# Binder substitutions against a TF-B3 domain-containing protein

The target is a TF-B3 domain-containing protein from Ceratodon purpureus.

Target sequence: MDEQDEQEVAEIEDVRQFYFTVNMLTRSRRTHLEIPEAFTDKTGWPTCEECALVTSSSDRRDWPVHFRFEDVGGGKRTARSVGHGWTVFLRDQNVKSGSLLILEVMDSRSLAVTICHPDSPRKHVVKTQEAALRRRSDGPVFTKTVRASHLRPGLAARLDLPTSYWREVGAERFRDTWFTLVGPLSAVRVKSAAYVTPTQTFCYLSRGWSDFVALNDFKLGDTLQFAAVGTAEFNVSLS

Starting minibinder, 79 residues: GLTIAEIFSLAESYLRHLDELLERTGDAARTIRLLSIVYYTLVDRIRRASDDSSAYEERLRRRFEPRLRRYRRADRAAR

Here is the predicted structure of the unmutated complex.
Amino acid sequence: MDEQDEQEVAEIEDVRQFYFTVNMLTRSRRTHLEIPEAFTDKTGWPTCEECALVTSSSDRRDWPVHFRFEDVGGGKRTARSVGHGWTVFLRDQNVKSGSLLILEVMDSRSLAVTICHPDSPRKHVVKTQEAALRRRSDGPVFTKTVRASHLRPGLAARLDLPTSYWREVGAERFRDTWFTLVGPLSAVRVKSAAYVTPTQTFCYLSRGWSDFVALNDFKLGDTLQFAAVGTAEFNVSLS
Amino acid sequence: GLTIAEIFSLAESYLRHLDELLERTGDAARTIRLLSIVYYTLVDRIRRASDDSSAYEERLRRRFEPRLRRYRRADRAAR
Repeated sequence: MDEQDEQEVAEIEDVRQFYFTVNMLTRSRRTHLEIPEAFTDKTGWPTCEECALVTSSSDRRDWPVHFRFEDVGGGKRTARSVGHGWTVFLRDQNVKSGSLLILEVMDSRSLAVTICHPDSPRKHVVKTQEAALRRRSDGPVFTKTVRASHLRPGLAARLDLPTSYWREVGAERFRDTWFTLVGPLSAVRVKSAAYVTPTQTFCYLSRGWSDFVALNDFKLGDTLQFAAVGTAEFNVSLS
Repeated sequence: GLTIAEIFSLAESYLRHLDELLERTGDAARTIRLLSIVYYTLVDRIRRASDDSSAYEERLRRRFEPRLRRYRRADRAAR
């Protein structure tokens, strides 16, 4: 009995035909649900603009989502959600950064959604990511602590670079430049600025910074270490 | 992209979640299907993170196979 079962486990079947996944690692994944073109090509789903998301939870609720179809040439189309149905679902299900959503087609008008939350992604990922980031660093590092203003949407979202840091590497590197910030969960493009007056120089990261904080699930009081990789990239880890 | 170390950290978290799901729902057949989905999602991530992925894929398989055996036993017991 048990030995026969143990010997049968050599292969894990690939059953991808009737499902797709959404990895909650980027900002766009929170604003709308996009049905992968390859999934639609293979299955023909969706055929309806109306869909209900259902879960295995005991609340017996569904979440209506409306799709808009867009032609992409060659007789093919894509579908993406419109309105707020997707964001209401994510909120009500407390979907966090790093979650894997598995969406299984039940019928022409419904998807069963399973949400796999990482247990403690910050603790496990930070230790391993920190070691990897440090080995790849080729310059000085600095640290910054996450403030309340970084966590609120709609506020001026800027991160001032330490004076000692930009004096060492040169403020000109931060004049109107796009940087890639590679965090524990997501990489985000963030724009720098450098402001020179006769009495002061200001260097900071601005556009994209609050998205970086949100998509990496940083919390108030987290201390972040920035390690430069090349000319326009920082590896960012929790200290 | 995710590093190899990040992928294995997520794998451990997702496996714990599947164990909890099976305990809460008792639905072994569905949990087996979800384990397969998680496994192949992470295999794709490994392949994107490494030019030579075969050893990492084998390591991932070794983490998932004991769960598959346990879930299959639970599925047979529920029949």

All structures and binding effects described here are computed predictions, not measurements.

## I37L and E65Y

Q: Binder Ile37 in helix 2 becomes leucine, and Glu65 in helix 3 becomes tyrosine. The starting design, our first reference, has no reliably placed contacts. Is this variant worth pursuing for binding?

A: No, it is predicted to bind worse, and the reference stays. Its placement is also uncertain, so contacts cannot explain the loss.

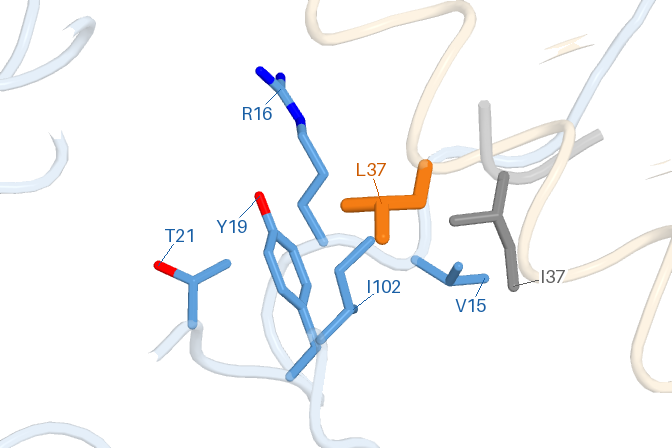
I37L, with the old side chain gray, the new one orange, and target residues including Tyr19 and Ile102 blue. Dashes in these pictures mark polar contacts in a single prediction; a bond that most other predictions lack is treated as absent in the text.

## A5G and S13F

Q: In binder helix 1, Ala5 becomes glycine and Ser13 becomes phenylalanine; neither has known partners. What does this pair do to affinity?

A: It reduces predicted affinity and is dropped. There is still no dependable pose to interpret. Glycine tends to destabilize helices, but either substitution could be responsible.

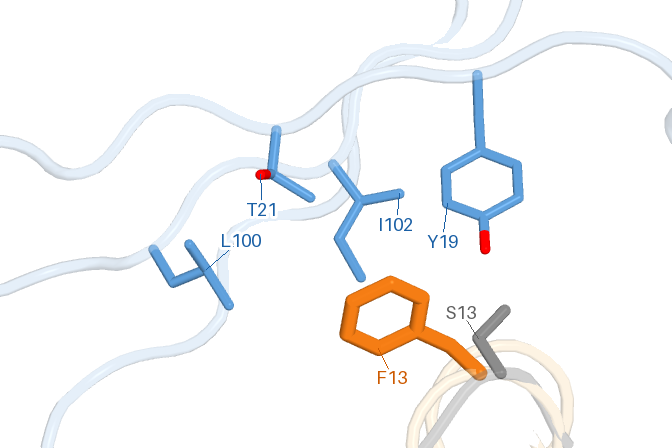
S13F with target Tyr19, Thr21, Leu100 and Ile102.

## S36I

Q: Ser36 in binder helix 2, also without assignable contacts, becomes isoleucine. Might this make a weaker binder?

A: Not weaker, just about equivalent in the prediction, so the reference stands. The added hydrophobic side chain leaves the docking unresolved.

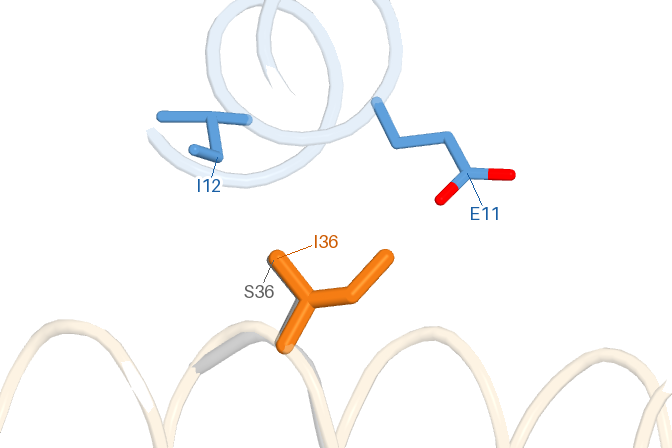
S36I with target Glu11 and Ile12.

## R45W and R70A

Q: Two binder arginines with no established partners change: Arg45 in helix 2 to tryptophan, and Arg70 in helix 3 to alanine. Is this likely to harm binding?

A: No, it is predicted to help, and the variant becomes the reference. The binder now takes a definite pose, with Trp45 resting against target Asn23, Leu25 and Leu100, while binder Ala70 makes no lasting contact. The broad indole ring plausibly anchors helix 2 on the leucines, although neither substitution is tested alone.

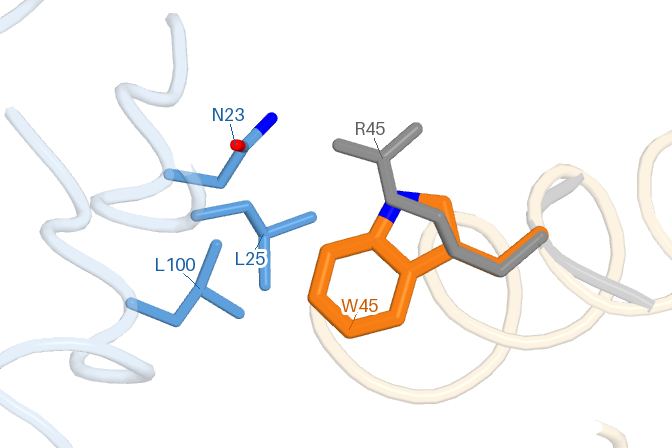
R45W with target Asn23, Leu25 and Leu100.

## V38A

Q: Val38 in binder helix 2 only grazes target Leu100, Ile102 and Cys116. True or false: relative to the reference, alanine here would favor binding.

A: False; predicted binding is far worse, and valine stays. The variant can no longer be placed reliably. Despite its light contacts, valine may fill space over this hydrophobic patch or support the binder's own helix packing.

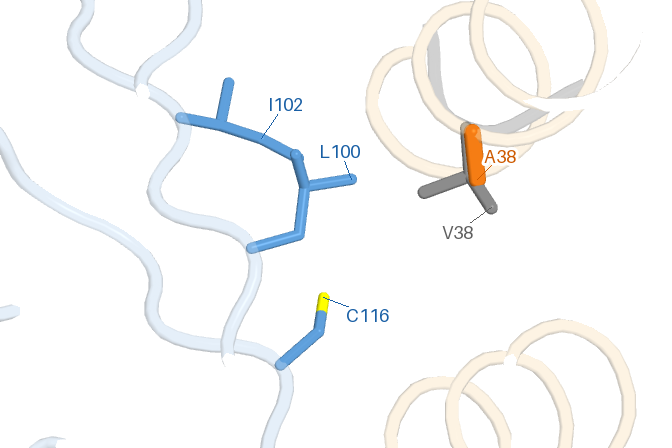
V38A with target Leu100, Ile102 and Cys116.

## I37F

Q: Binder Ile37 lies against target Val15, Tyr19 and Ile102 in the reference. Is a variant with phenylalanine here worth pursuing?

A: No, it is expected to bind far worse and is set aside. The defined pose disappears. Both side chains are hydrophobic, so shape is the likely problem: a rigid ring may not fit where isoleucine does.

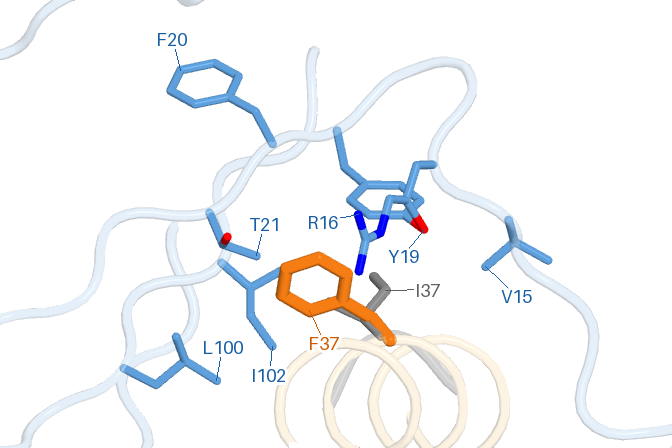
I37F with target residues including Val15, Tyr19 and Ile102.

## Y14M and I37V

Q: Tyr14 in binder helix 1 hydrogen-bonds to the backbone of target Gly98 and contacts target Leu100 and Cys116. Binder Ile37 meets target Val15, Tyr19 and Ile102. What do Y14M and I37V together do to affinity?

A: They lower the computed affinity, and neither is kept. Met14 retains the packing but loses the hydrogen bond, while Val37 trades target Val15 for Arg16 in a shifted pose. Binder Arg33 and Leu34 gain contacts with target Tyr19, but binder Arg30 and Leu34 leave target Thr114, and binder His17 loses its bond to target Ile115. These losses may outweigh the gains, with either substitution a possible cause.

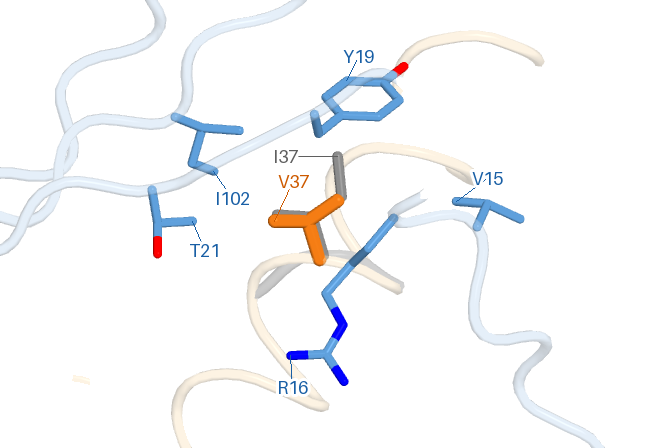
I37V with target residues including Arg16, Tyr19 and Ile102.

## E6D

Q: Glu6 in binder helix 1 has no persistent target contact. Would shortening it to aspartate make a weaker binder?

A: No, modelled binding is about equivalent, and the reference is unchanged. Asp6 just brushes target His124. Keeping the same charge at the rim of the interface probably disturbs little.

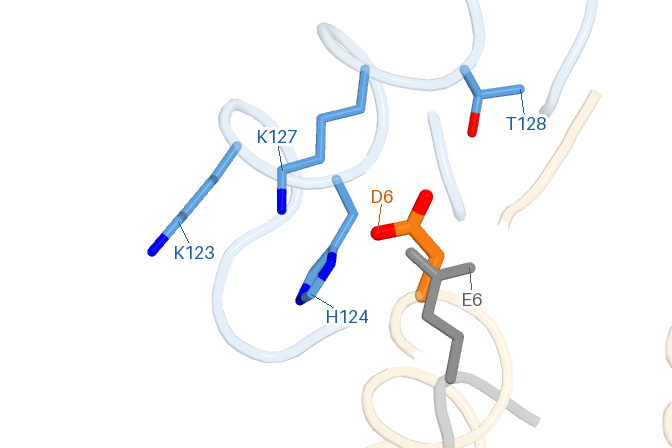
E6D with target Lys123, His124, Lys127 and Thr128.

## L2F

Q: Leu2, in the binder's N-terminal loop, leans on target Leu25. Is phenylalanine here likely to be harmful?

A: No, it is predicted to be neutral, and leucine remains. The pose shifts, but Phe2 meets the same target leucine, suggesting that either hydrophobic side chain serves.

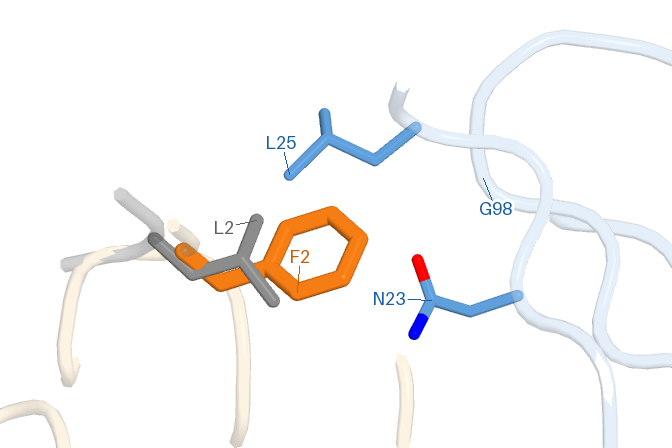
L2F with target Asn23, Leu25 and Gly98.

## R33F

Q: Arg33 in binder helix 2 contacts target Val15 and forms a salt bridge with target Glu104. True or false: phenylalanine here would favor binding.

A: True, according to the prediction, and this becomes the reference. Phe33 lies against target Gln17 and Tyr19. As the pose moves, binder Ser36 loses its hydrogen bond to the backbone of target Glu13, and binder Tyr40 leaves target Asp14. Aromatic packing may be worth more here than polar contacts that must compete with water.

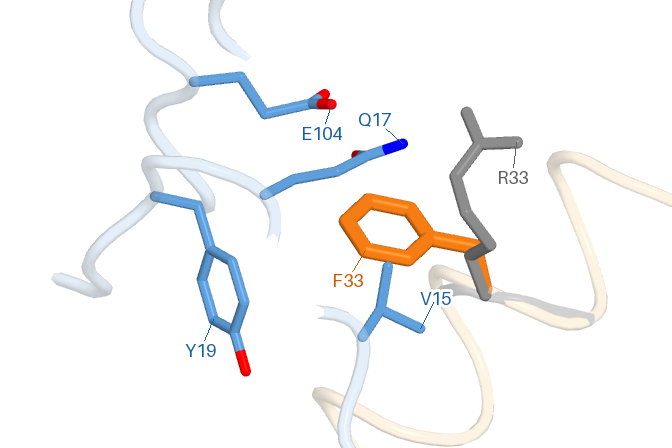
R33F with target Val15, Gln17, Tyr19 and Glu104.

## Y14T and R61F

Q: Binder Tyr14, which bonds to target Gly98 and covers target Leu100 and Cys116, becomes threonine. Arg61 in binder helix 3, in faint contact with target Glu6, becomes phenylalanine. Is this variant worth pursuing?

A: No, its predicted binding is far worse, and it is discarded. No trustworthy pose remains. Threonine is probably too short to replace tyrosine's contacts, though R61F may contribute to the loss.

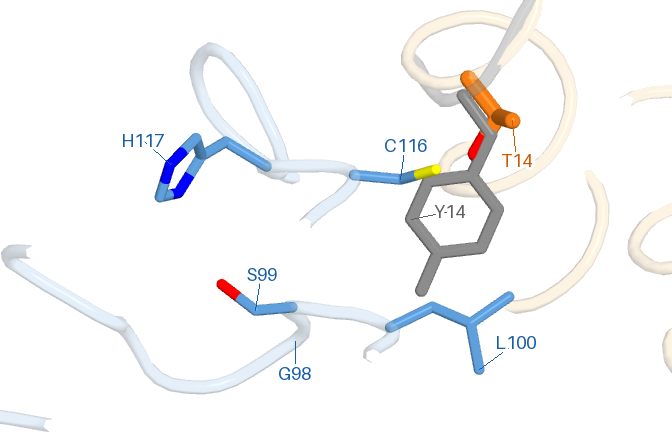
Y14T with target residues including Gly98, Leu100 and Cys116.

## Y40F

Q: Tyr40 in binder helix 2 skims target Ala10 and Glu13. What does removing its hydroxyl do to affinity?

A: It leaves predicted affinity about the same, so tyrosine stays. In a shifted pose, Phe40 nestles against target Ile12, Glu13, Asp14 and Arg16. Binder Trp45, Arg72 and Arg76 gain contacts with target Leu100, Glu8 and Asp5 respectively, while binder Phe33 loses target Gln17. The broader contact brings no clear benefit, for reasons the structure does not reveal.

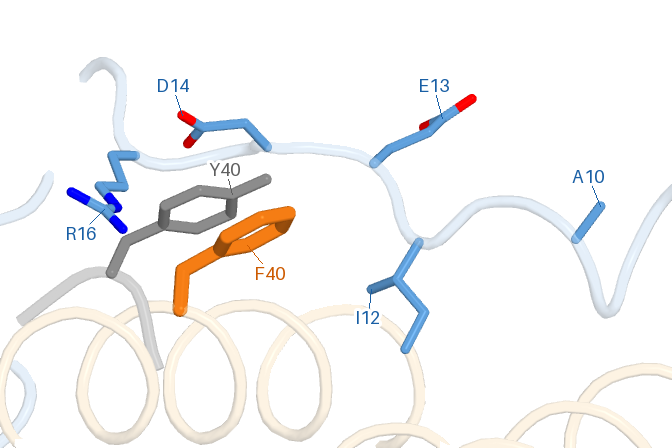
Y40F with target Ala10, Ile12, Glu13, Asp14 and Arg16.

## V38T

Q: Binder Val38, lightly touching target Leu100, Ile102 and Cys116, becomes threonine. Could you tell me whether this makes a weaker binder?

A: Yes, a far weaker one in the prediction, and it is rejected. The docking becomes uncertain. Threonine has nearly valine's shape but swaps a methyl for a hydroxyl. Together with V38A, this suggests that the position needs both bulk and nonpolar character.

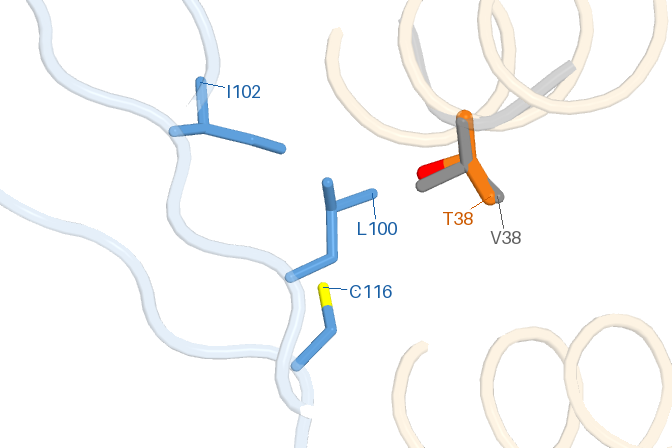
V38T with target Leu100, Ile102 and Cys116.

## H17D and I37K

Q: His17 in binder helix 1 bonds to the backbone of target Ile115 and touches target Cys116. Binder Ile37 sits on target Tyr19 and Ile102. Are H17D and I37K together likely to be harmful?

A: Yes, they are predicted to be very harmful, and the reference holds. The variant has no settled pose. Burying charge against a largely nonpolar surface is a likely cost, but the two substitutions cannot be separated.

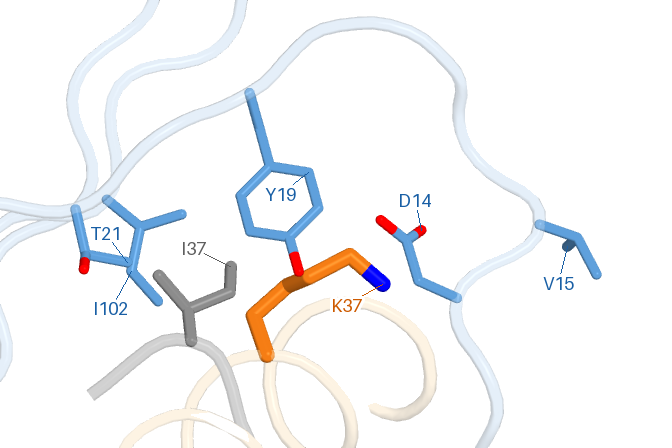
I37K with target residues including Tyr19 and Ile102.

## R69H

Q: Arg69 in binder helix 3 forms a salt bridge with target Asp5. True or false: histidine here would favor binding.

A: False; computed binding is essentially unaffected, and arginine is retained. The pose shifts and His69 finds no regular partner, so this salt bridge probably contributes little.

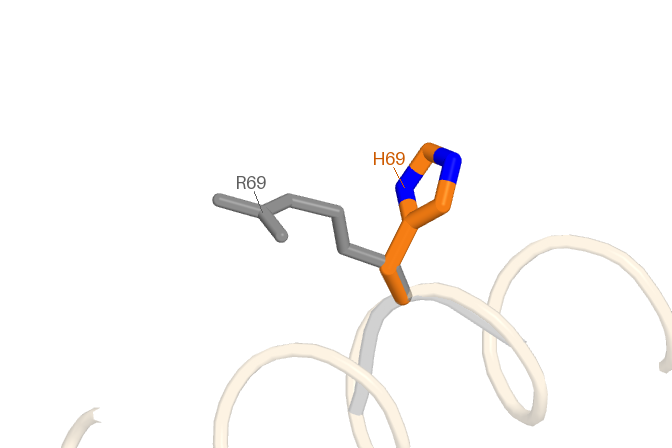
R69H, with no target residue near enough to be drawn.

## Y14R

Q: Binder Tyr14, with its bond to target Gly98 and its ring on target Leu100 and Cys116, becomes arginine. Is this variant worth pursuing?

A: No, it is modelled as binding far worse, and tyrosine stays. The binder loses its defined placement. This substitution isolates position 14, and it agrees with the methionine and threonine variants: the site appears to favor an aromatic ring tipped with a hydrogen-bonding group.

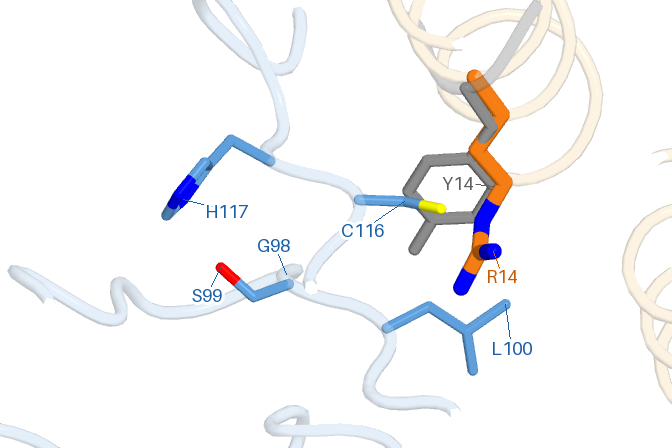
Y14R with target residues including Gly98, Leu100 and Cys116.

## H17S

Q: Binder His17, bonded to the backbone of target Ile115 and touching target Cys116, becomes serine. What does this do to affinity?

A: It raises predicted affinity greatly, and the variant becomes the reference. Ser17 keeps the contact with target Cys116 and hydrogen-bonds to the backbone of target His117. The pose shifts, and binder Arg24 gains a hydrogen bond to target Ser56. A small, uncharged side chain may let helix 1 seat better. Aspartate is also small, but it is charged and was tried only alongside I37K.

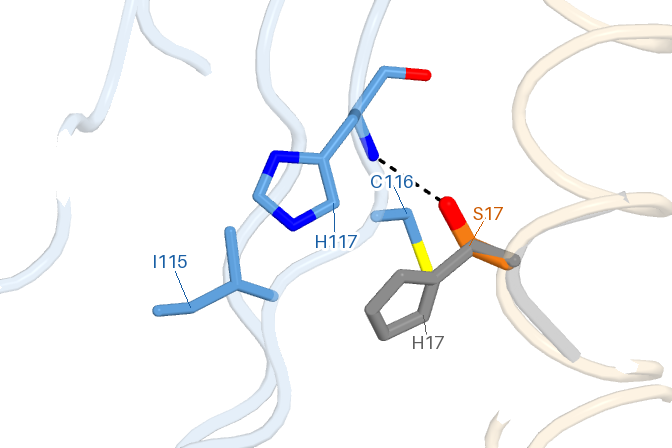
H17S with target Ile115, Cys116 and His117.

## S13R

Q: Ser13 in binder helix 1 touches target Pro118 and hydrogen-bonds to its backbone. Might arginine here make a weaker binder?

A: Yes, it is expected to be far weaker, so serine is kept. Arg13 still touches the proline but lacks the hydrogen bond. Binder Leu10, Tyr14 and Arg24 also lose their contacts with target Pro118, His117 and Ser56 respectively. The long side chain probably disrupts the close fit of helix 1.

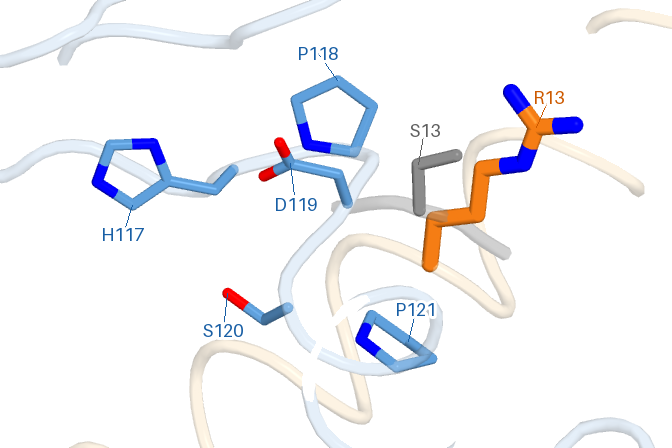
S13R with target residues including His117, Pro118 and Asp119.

## The final design

The best design is the H17S variant, which also carries R33F, R45W and R70A. It is predicted to bind far better than the start, with a confidently modelled interface.

Final sequence: GLTIAEIFSLAESYLRSLDELLERTGDAARTIFLLSIVYYTLVDWIRRASDDSSAYEERLRRRFEPRLRAYRRADRAAR

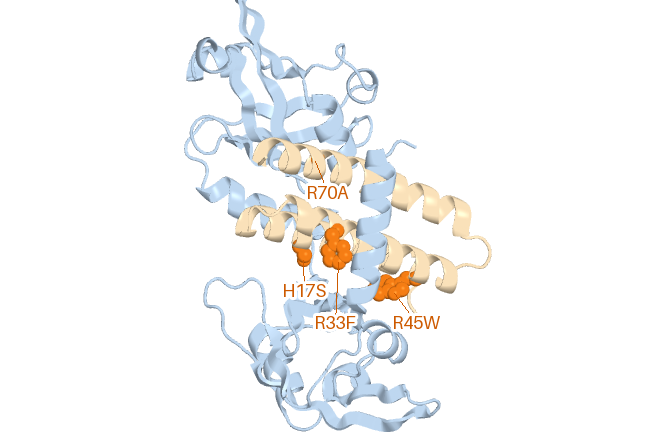
The final complex, with the target pale blue, the binder pale orange, and side chains that differ from the start as orange spheres.

## What this target wants from a binder

The predictions favor hydrophobic coverage of the target's strands by binder helix 2. Phe33 and Ile37 meet target Tyr19, Leu34 and Ile37 meet target Ile102, Thr41 covers target Leu100, and Trp45 reaches target Asn23 and Leu25. Phenylalanine suits binder position 33, isoleucine 37 and valine 38. Tryptophan at 45 is supported only in combination with R70A.

On binder helix 1, they favor hydrogen bonds to the target backbone: from Tyr14 to target Gly98, and from the small Ser13 and Ser17 to target Pro118 and His117. Around this core, binder Arg24 bonds to target Ser56, and binder Arg30 to target Glu104 and Thr114.

The predictions argue against replacing binder Tyr14, putting bulk at 13, placing a ring or possibly a charge at 37, and making 38 smaller or polar. The substitutions tried at 2, 6, 36, 40 and 69 make little difference. Shape and chemistry at the core appear to matter more than extra contacts at the rim.